# Substitutions in an antibody Fv against a Streptomyces anti-sigma factor antagonist

The antibody covers one face of a β-sheet, along with neighbouring loops, on an anti-sigma factor antagonist from Streptomyces. It is a mixed surface, where tyrosines, a leucine and small side chains lie among arginines, histidines and aspartates.

Target sequence: MPPPQLNVYRHDRDTRALITLAGEIDLATAPQVSKALAECLPDGIRSIDVDLTAVTFCGASGLNAFLTAFRLVTDAGMTLRLHYPSQTMARVIEITGTGFLLHPVLTGRARSHRVPVAVGGAL

Starting antibody: VH: QVQLVQSGAEVKKPGASVKVSCKASGYTFTDANIEWVRQAPRQGLEWMGEIILIINTARLNQKFKDRVTMTRDTSTSTVYMELSSLRSEDTAVYYCARSEKFSGPDYWGQGTLVTVSS VL: DIVMTQTPLSLSVTPGQPASISCRSSQSLLYSDGRTLLYWYLHKPGQPPQLLIYEASNRESGVPDRFSGSGSGTDFTLKISRVEAEDVGVYYCMQSYQAPHTFGGGTKVEIK

The two are predicted to dock like this:
């Protein structure tokens, strides 16, 4: 059992960054998530994928960290996508209308009818 | 050179368990995942699951969820797949394979024949 | 689960002639980063599977240029421009777009 509540791992391949998270995302740990995602903004990364398989809890501060990062990343012309959320997290994403975190629209591409539209400011 | 070396063939009775090892070399062990794929006689390839080595967490095919455990030993760069409650239908060659993140398997172990017979 | 449908089930090919194998997925394999997460493997008797084509169209290092992959979305093709004796085996398509990862049913290629 690691002493910290959240472990954050980054692995880059070409212009793709995988962020792997393990543990709980709460008020105390959400800044670690925000930092990891923001650090991908330097030139060379075009897409960020976050693996949530080992995330056991994600509170409102965690969801807000992802929403803030999504806007920052897409404003920079990059993509951000979350993968393998827990059932609880997937349900929260569904009811809050933030499905674009799981199924983003690529920046500068025509929107398809099945791809979520980024929701600016509505939250 | 990337290499995956598996443990030897096993003969088991129905209801027993088998644990197959897969020793990785030639790369940084936790930079990639290890997937397990099996092939029963005269059948195609069947994905059993994968272990995310950096966090020691598995994603499993639901078909096997209650019977498969995947573990790692980072000190020996070895992954283990344990299949319990064996049935004759579990007779197969079991492969481990390395998958770089966001990719499919690129390097495969030599295979381990597991025979389940009464 | 993503269903991978592979045709034909077998091919009997005269040496030096082309071969073509089709693979269809039950949903798009196009990932958010623009890659298509479709892979082709050759499984020769007595050997483990060998990666031939990654991400639908990219030839793996060391694979002869007579092998090519094409397609997008849900429809994919592996072509062998001139089949040689060493190409005998069973070919599989595979998706890594989402777990569970799934394979096509296989296409056995033989020399006649």
């Amino acid at each position: 059992m690691p002493p910290p509540q959240l472990n954050v791992y980054r692995h880059d391949r070409d212009t793709r960054a995988l962020i792997t998270l393990a543990g709980e995302i709460d008020l105390a740990t959400a800044p670690q998530v925000s930092k990891a995602l923001a650090e991908c903004l330097p030139d060379g990364i075009r897409s960020i994928d976050v693996d949530l398989t080992a995330v056991t809890f994600c509170g409102a501060s965690g969801l807000n960290a992802f929403l803030t990062a999504f806007r920052l990343v897409t404003d920079a012309g990059m993509t951000l996508r979350l993968h393998y959320p827990s059932q609880t997290m997937a349900r929260v994403i569904e009811i809050t209308g933030t499905g674009f975190l799981l199924h983003p629209v690529l920046t500068g591409r025509a929107r398809s009818h099945r791809v979520p539209v980024a929701v600016g400011g509505a939250l | 050179q990337v290499q995956l070396v598996q443990s030897g063939a096993e003969v088991k009775k129905p209801g027993a368990s088998v644990k197959v090892s897969c020793k990785a070399s030639g790369y940084t062990f936790t930079d990639a995942n290890i997937e397990w794929v099996r092939q029963a006689p005269r059948q195609g390839l069947e994905w059993m699951g994968e272990i995310i080595l950096i966090i020691n967490t598995a994603r499993l095919n639901q078909k096997f969820k209650d019977r498969v455990t995947m573990t790692r030993d980072t000190s020996t760069s070895t992954v283990y797949m344990e299949l319990s409650s064996l049935r004759s239908e579990d007779t197969a060659v079991y492969y481990c394979a390395r998958s770089e993140k966001f990719s499919g398997p690129d390097y495969w172990g030599q295979g381990t024949l597991v025979t389940v017979s009464s | 689960d993503i269903v991978m449908t592979q045709t034909p089930l077998s091919l009997s090919v005269t040496p030096g002639q082309p071969a073509s194998i089709s693979c269809r997925s039950s949903q798009s394999l196009l990932y958010s980063d623009g890659r298509t997460l479709l892979y082709w493997y050759l499984h020769k008797p007595g050997q483990p599977p060998q990666l031939l084509i990654y991400e639908a169209s990219n030839r793996e290092s060391g694979v002869p240029d007579r092998f090519s992959g094409s397609g997008s979305g849900t429809d994919f093709t592996l072509k062998i421009s001139r089949v040689e004796a060493e190409d005998v085996g069973v070919y599989y398509c595979m998706q890594s777009y989402q777990a569970p990862h799934t394979f096509g049913g296989g296409t056995k290629v033989e020399i006649k």

Residues are numbered sequentially along each chain, without an antibody numbering scheme. All structures and binding effects here come from computation rather than experiment.

At the start, CDR-H2 lies over target Y9, T20, A22 and T53, and CDR-H3 reaches target H11, R13, L18 and D49. The light-chain loops meet target R16, D49, H83 and Y84.

## Round 1: heavy-chain R59W

Tryptophan replaces heavy-chain R59, a CDR-H2 residue that forms a salt bridge with target D51, hydrogen-bonds to T53 and rests against Y84. The variant is predicted to bind far more weakly than the start, which remains the running best. No reliable pose emerges, so the new contacts are unknown. A rigid, bulky ring is probably a poor substitute for a flexible, charged side chain on this partly polar patch.

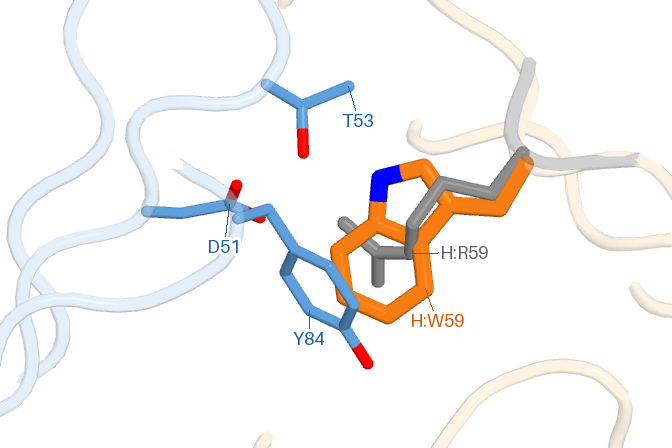
Heavy-chain R59W laid onto the earlier pose, with the old side chain gray, the new one orange, and target D51, T53 and Y84 blue. These views use one predicted model apiece and draw its polar contacts as dashes; the text follows the consensus of the predictions, so the two can differ.

## Round 2: heavy-chain I55V and light-chain A99Q

Heavy-chain I55, lying against target Y9, T20 and A22, becomes valine. Light-chain A99 in CDR-L3, which touches target Y84 and makes a backbone hydrogen bond to it, becomes glutamine. The pair is expected to help, and both are carried forward.

The pose shifts. Valine keeps the old contacts and adds target A54, while glutamine stays against Y84 without the hydrogen bond. Heavy-chain T57 now meets target T53, and heavy-chain K101 bonds to target T20 and D51. Heavy-chain R59 loses its bonds to target D51 and T53, and light-chain D33 its salt bridge to target R16. The smaller valine may let the loop settle better, but this round cannot divide the credit.

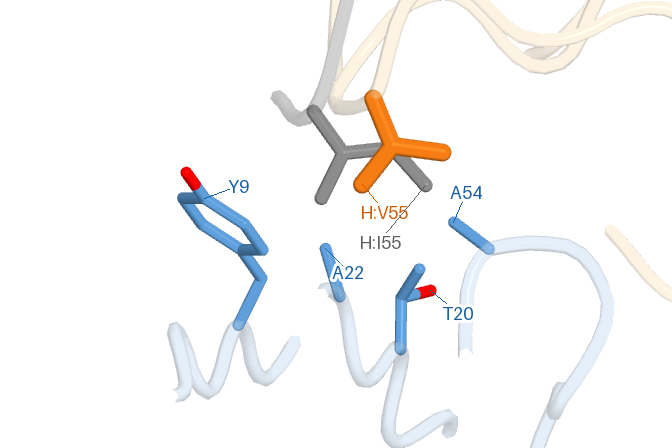
Heavy-chain I55V with target Y9, T20, A22 and A54.

## Round 3: light-chain Q99L

Light-chain Q99, resting against target Y84, changes to leucine. This variant is predicted to bind more weakly, so glutamine stays. Leucine still touches Y84, and heavy-chain R59 even regains its hydrogen bond to target T53, so the contacts do not explain the loss.

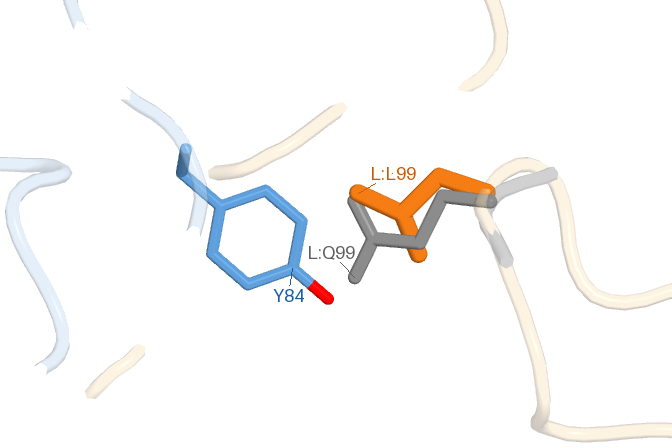
Light-chain Q99L beside target Y84.

## Round 4: light-chain L30D

Aspartate replaces light-chain L30, a CDR-L1 residue with no consistent target contact. Predicted binding is about the same, and the running best stands. The aspartate only grazes target L106, which suggests a position too peripheral for its charge to matter much.

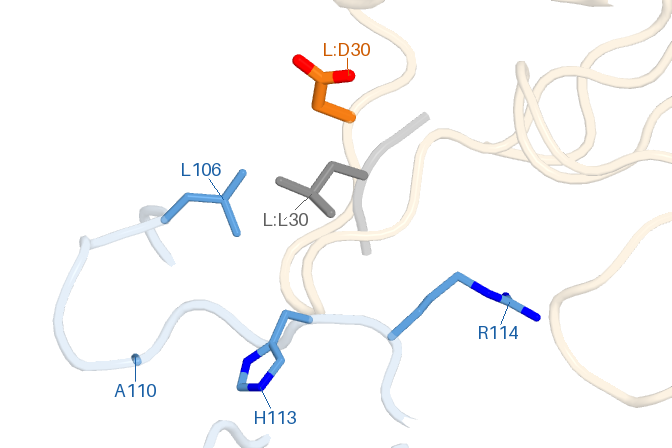
Light-chain L30D with target L106, A110, H113 and R114.

## Round 5: light-chain Y31D

In the running best, light-chain Y31 lies against target R81 and H83 and hydrogen-bonds to the histidine. With aspartate in its place, the antibody is predicted to bind more tightly and becomes the new running best. The aspartate forms a salt bridge with target R81, although it also sits near the acidic D49. Pairing with the arginine apparently outweighs both that repulsion and the loss of the ring.

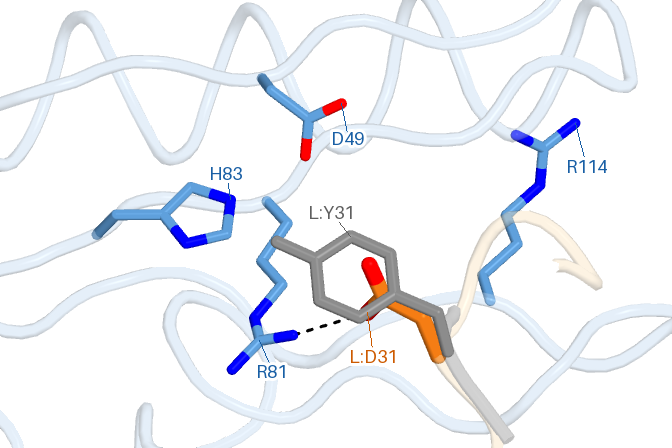
Light-chain Y31D with target D49, R81, H83 and R114.

## Round 6: heavy-chain K101H and S103D

Both substitutions fall in CDR-H3. Heavy-chain K101, which touches target L18, hydrogen-bonds to T20 and pairs with D51, becomes histidine. Heavy-chain S103, just brushing target R16, becomes aspartate. Together they are expected to help, and both join the running best.

Histidine keeps the L18 contact and makes a backbone hydrogen bond to target R16, while the aspartate forms salt bridges with target R13 and R16. Light-chain D31 is also no longer close to target D49. A more acidic loop plausibly suits these arginines, though neither substitution is tested alone.

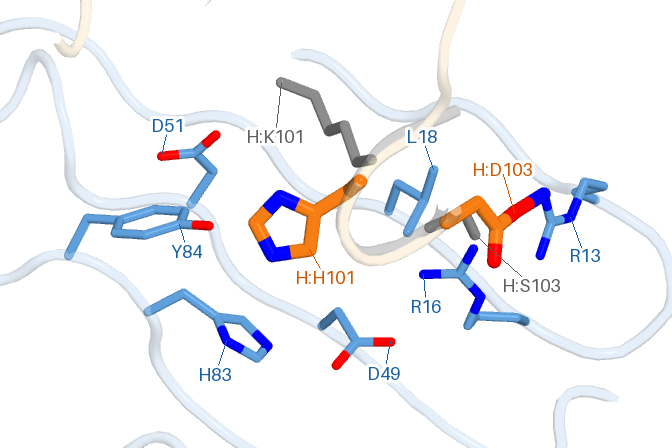
Heavy-chain K101H and S103D, with the old binder laid onto the new pose, near target R13, R16, L18 and D51.

## Round 7: heavy-chain R59M and light-chain S32D

Heavy-chain R59, now simply resting on target T53 and Y84, becomes methionine, and light-chain S32, against target P104, becomes aspartate. The combination is expected to hurt badly and is dropped. The complex cannot be placed with confidence. Losing the arginine is a reasonable suspect given round 1, but the added light-chain charge may contribute.

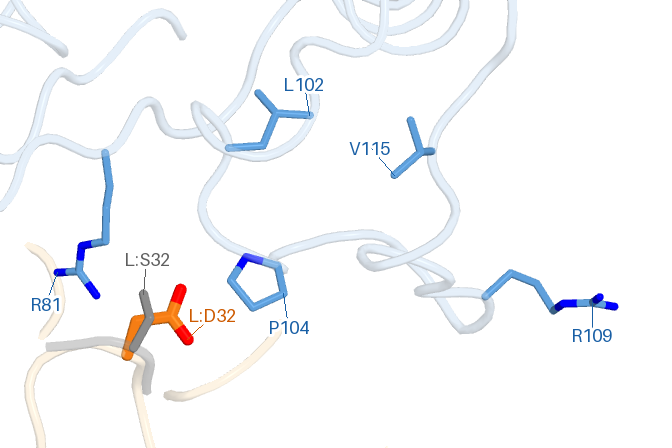
Light-chain S32D with target R81, L102, P104 and R109.

## Round 8: light-chain L30W and S32Y

Aromatic side chains replace light-chain L30, which has no lasting contact, and S32, which touches target P104. Predicted binding is essentially unchanged, and neither is kept. In a shifted pose, tryptophan reaches target G120 and tyrosine spreads over T79, R81 and P104. This edge seems to have room for large rings without rewarding the extra contact.

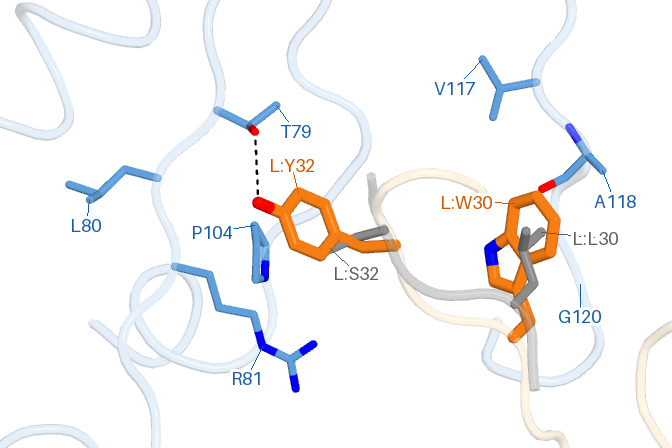
Light-chain L30W and S32Y with target T79, R81, P104 and G120.

## Round 9: heavy-chain I54V and E100A

Heavy-chain I54, against target Y9 and T20, shortens to valine, while heavy-chain E100, salt-bridged to target R13, becomes alanine. The variant is predicted to bind more weakly, leaving the running best in place.

Valine keeps the same neighbours, and alanine still touches R13 but cannot pair with its charge. As the pose shifts, light-chain D31 gains a hydrogen bond to target H103 and light-chain D33 a salt bridge with target R81. The lost glutamate pairing is a likely cost, though looser packing by valine could share the blame.

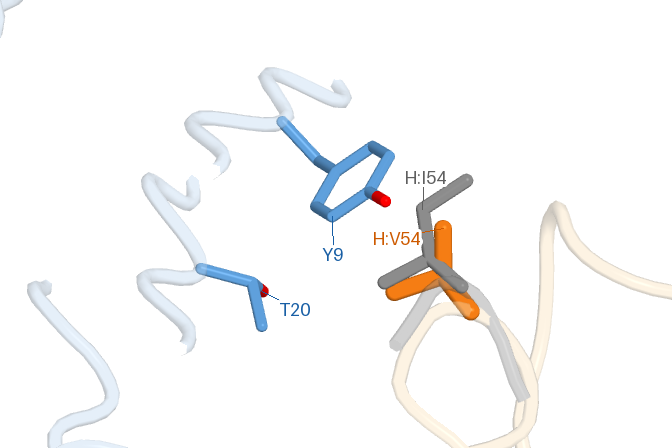
Heavy-chain I54V with target Y9 and T20.

## Round 10: heavy-chain V55I

Heavy-chain V55, nestled among target Y9, T20, A22 and A54, returns to isoleucine. The reversal is expected to hurt, so valine is retained. Isoleucine loses contact with A22, the salt bridge from heavy-chain E100 to target R13 disappears, and light-chain D31 again approaches target D49. An extra carbon here seems enough to disturb distant contacts, which supports a role for valine in round 2.

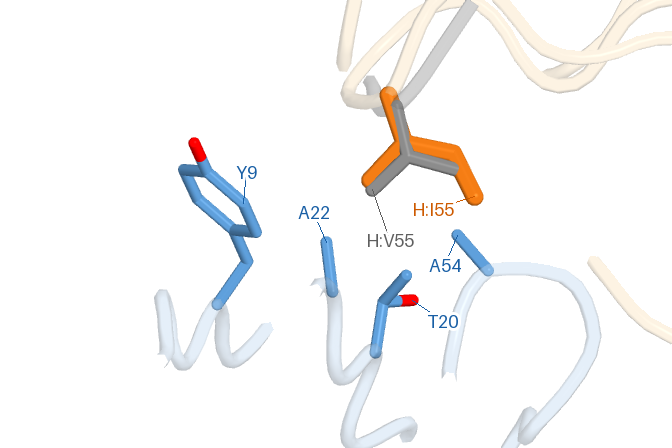
Heavy-chain V55I with target Y9, T20, A22 and A54.

## Round 11: heavy-chain I54Y and light-chain L30W

Tyrosine replaces heavy-chain I54, which contacts target Y9 and T20, and tryptophan replaces the unengaged light-chain L30. This antibody is predicted to bind far more weakly and is set aside. Tyrosine keeps Y9 but loses T20, while tryptophan lies against target L106. Since L30W is tolerated alongside S32Y in round 8, the likelier cause is the heavy-chain ring fitting poorly against the sheet.

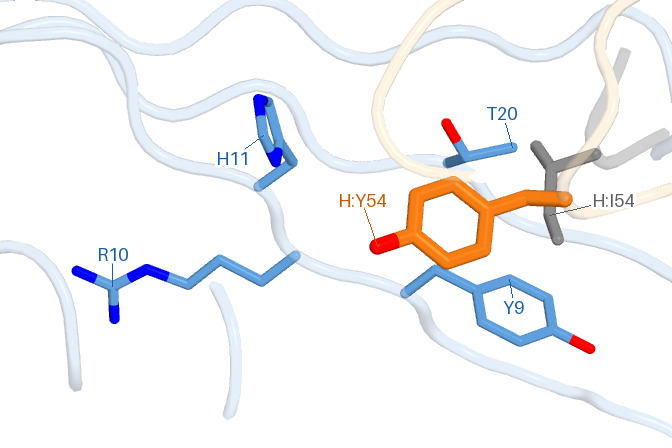
Heavy-chain I54Y with target Y9, R10, H11 and T20.

## Round 12: heavy-chain R59L and light-chain D31W

Heavy-chain R59, against target T53 and Y84, becomes leucine, and light-chain D31, paired with target R81, becomes tryptophan. These substitutions are expected to hurt severely, and the running best holds. There is no trustworthy pose to inspect. Tryptophan cannot make the aspartate's salt bridge, and the arginine again gives way to a hydrophobic residue, so either or both could be responsible.

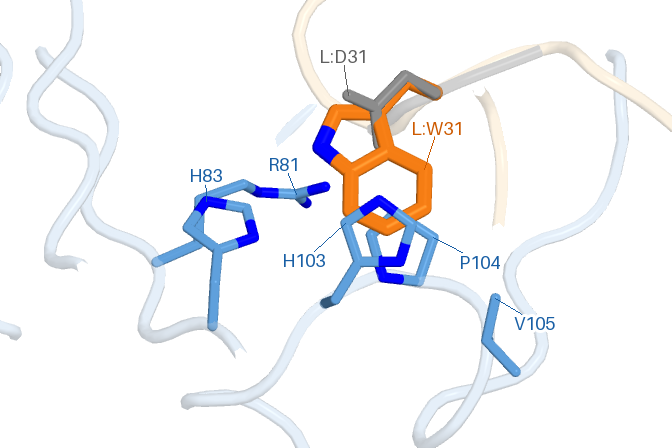
Light-chain D31W laid onto the earlier pose, with target R81, H83, H103 and P104.

## Round 13: heavy-chain D31N and light-chain G34W

Heavy-chain D31 in CDR-H1, touching target H11, becomes asparagine. Light-chain G34, with no regular partner, becomes tryptophan. The expected effect is neutral, and neither is carried forward. Asparagine keeps the H11 contact, suggesting that it needs no charge. The pose shifts, with tryptophan skimming target D49 and R81 and light-chain D33 moving away from D49, to no evident benefit.

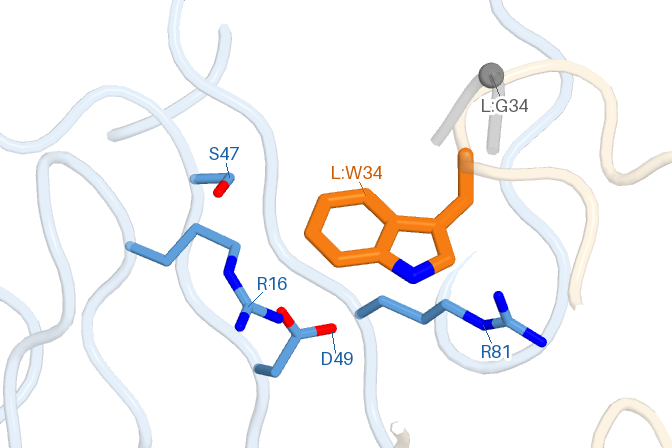
Light-chain G34W, with the old binder laid onto the new pose, near target R16, S47, D49 and R81.

## Round 14: heavy-chain V55L

Leucine takes the place of heavy-chain V55 among target Y9, T20, A22 and A54. The result is predicted to bind far more weakly, and valine stays. Like isoleucine, leucine loses A22, and here the pose also shifts. The site appears to prefer a small side chain, and leucine, branching farther from the backbone, may be especially awkward to fit.

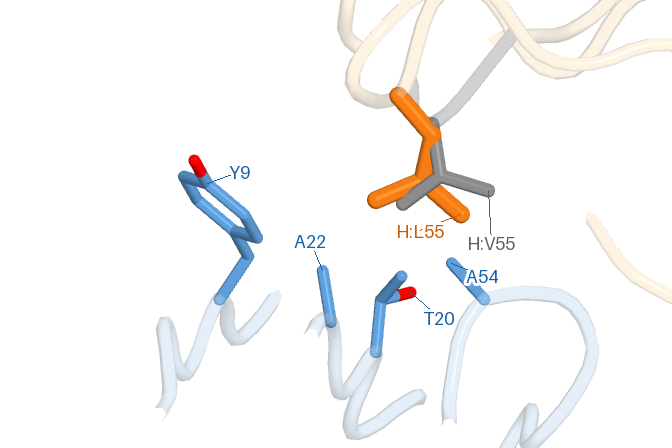
Heavy-chain V55L with target Y9, T20, A22 and A54.

## Round 15: heavy-chain T57V

Heavy-chain T57, against target T53, becomes valine, exchanging a hydroxyl for a methyl group. Predicted binding holds about level, so the running best keeps threonine. Valine makes only glancing contact with target T53 and A54, and the hydroxyl seems to contribute little.

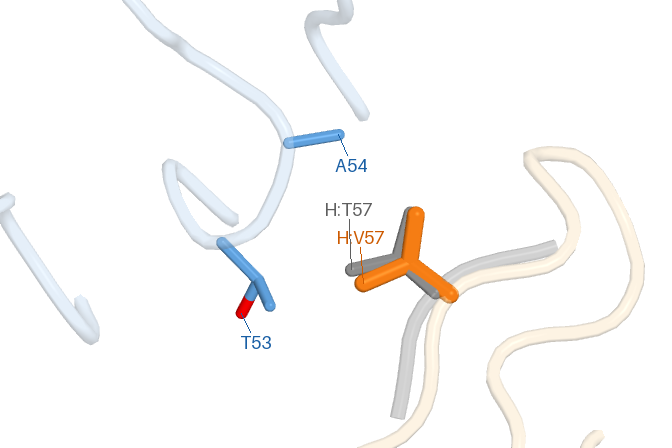
Heavy-chain T57V with target T53 and A54.

## The resulting design

The overall best is the design from round 6, carrying heavy-chain I55V, K101H and S103D with light-chain Y31D and A99Q. It is predicted to bind far more tightly than the start, and its interface is modelled with confidence.

Final antibody: VH: QVQLVQSGAEVKKPGASVKVSCKASGYTFTDANIEWVRQAPRQGLEWMGEIILIVNTARLNQKFKDRVTMTRDTSTSTVYMELSSLRSEDTAVYYCARSEHFDGPDYWGQGTLVTVSS VL: DIVMTQTPLSLSVTPGQPASISCRSSQSLLDSDGRTLLYWYLHKPGQPPQLLIYEASNRESGVPDRFSGSGSGTDFTLKISRVEAEDVGVYYCMQSYQQPHTFGGGTKVEIK

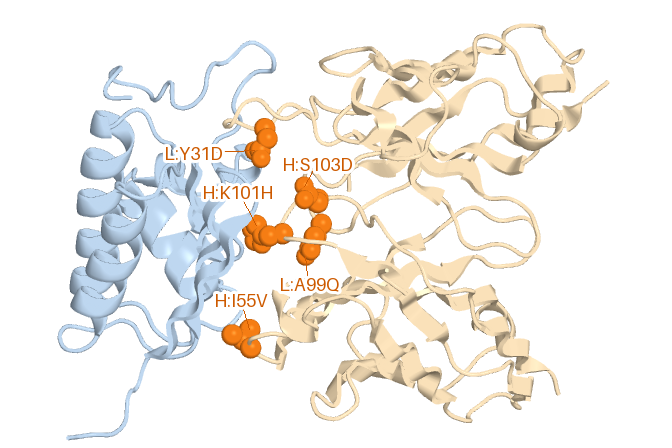
The final complex, with the target pale blue, the binder pale orange and side chains that differ from the start as orange spheres.

## What this target wants from a binder

The predictions favor acidic side chains facing the target's arginines: heavy-chain E100 at R13, heavy-chain D103 at R13 and R16, and light-chain D31 at R81. The last has the clearest support because it is introduced alone. Between the heavy-chain acids, H101 covers target L18 and F102 meets target H83 and Y84.

Over target Y9, T20 and A22, they favor compact, branched hydrophobic residues. Heavy-chain position 55 does best with valine, worse with isoleucine and far worse with leucine. Isoleucine looks safest at heavy-chain 54, although its alternatives appear only in paired substitutions. Around target Y84, light-chain Q99 is preferred to leucine, and heavy-chain R59 is worth keeping even without its salt bridge, since every variant with a hydrophobic residue there is predicted to bind far more weakly.

Extra bulk at light-chain 30, 32 and 34 brings no predicted gain. The changes to avoid are those that crowd heavy-chain 54 and 55, put hydrophobic residues at heavy-chain 59, or remove the acids paired with the target's arginines.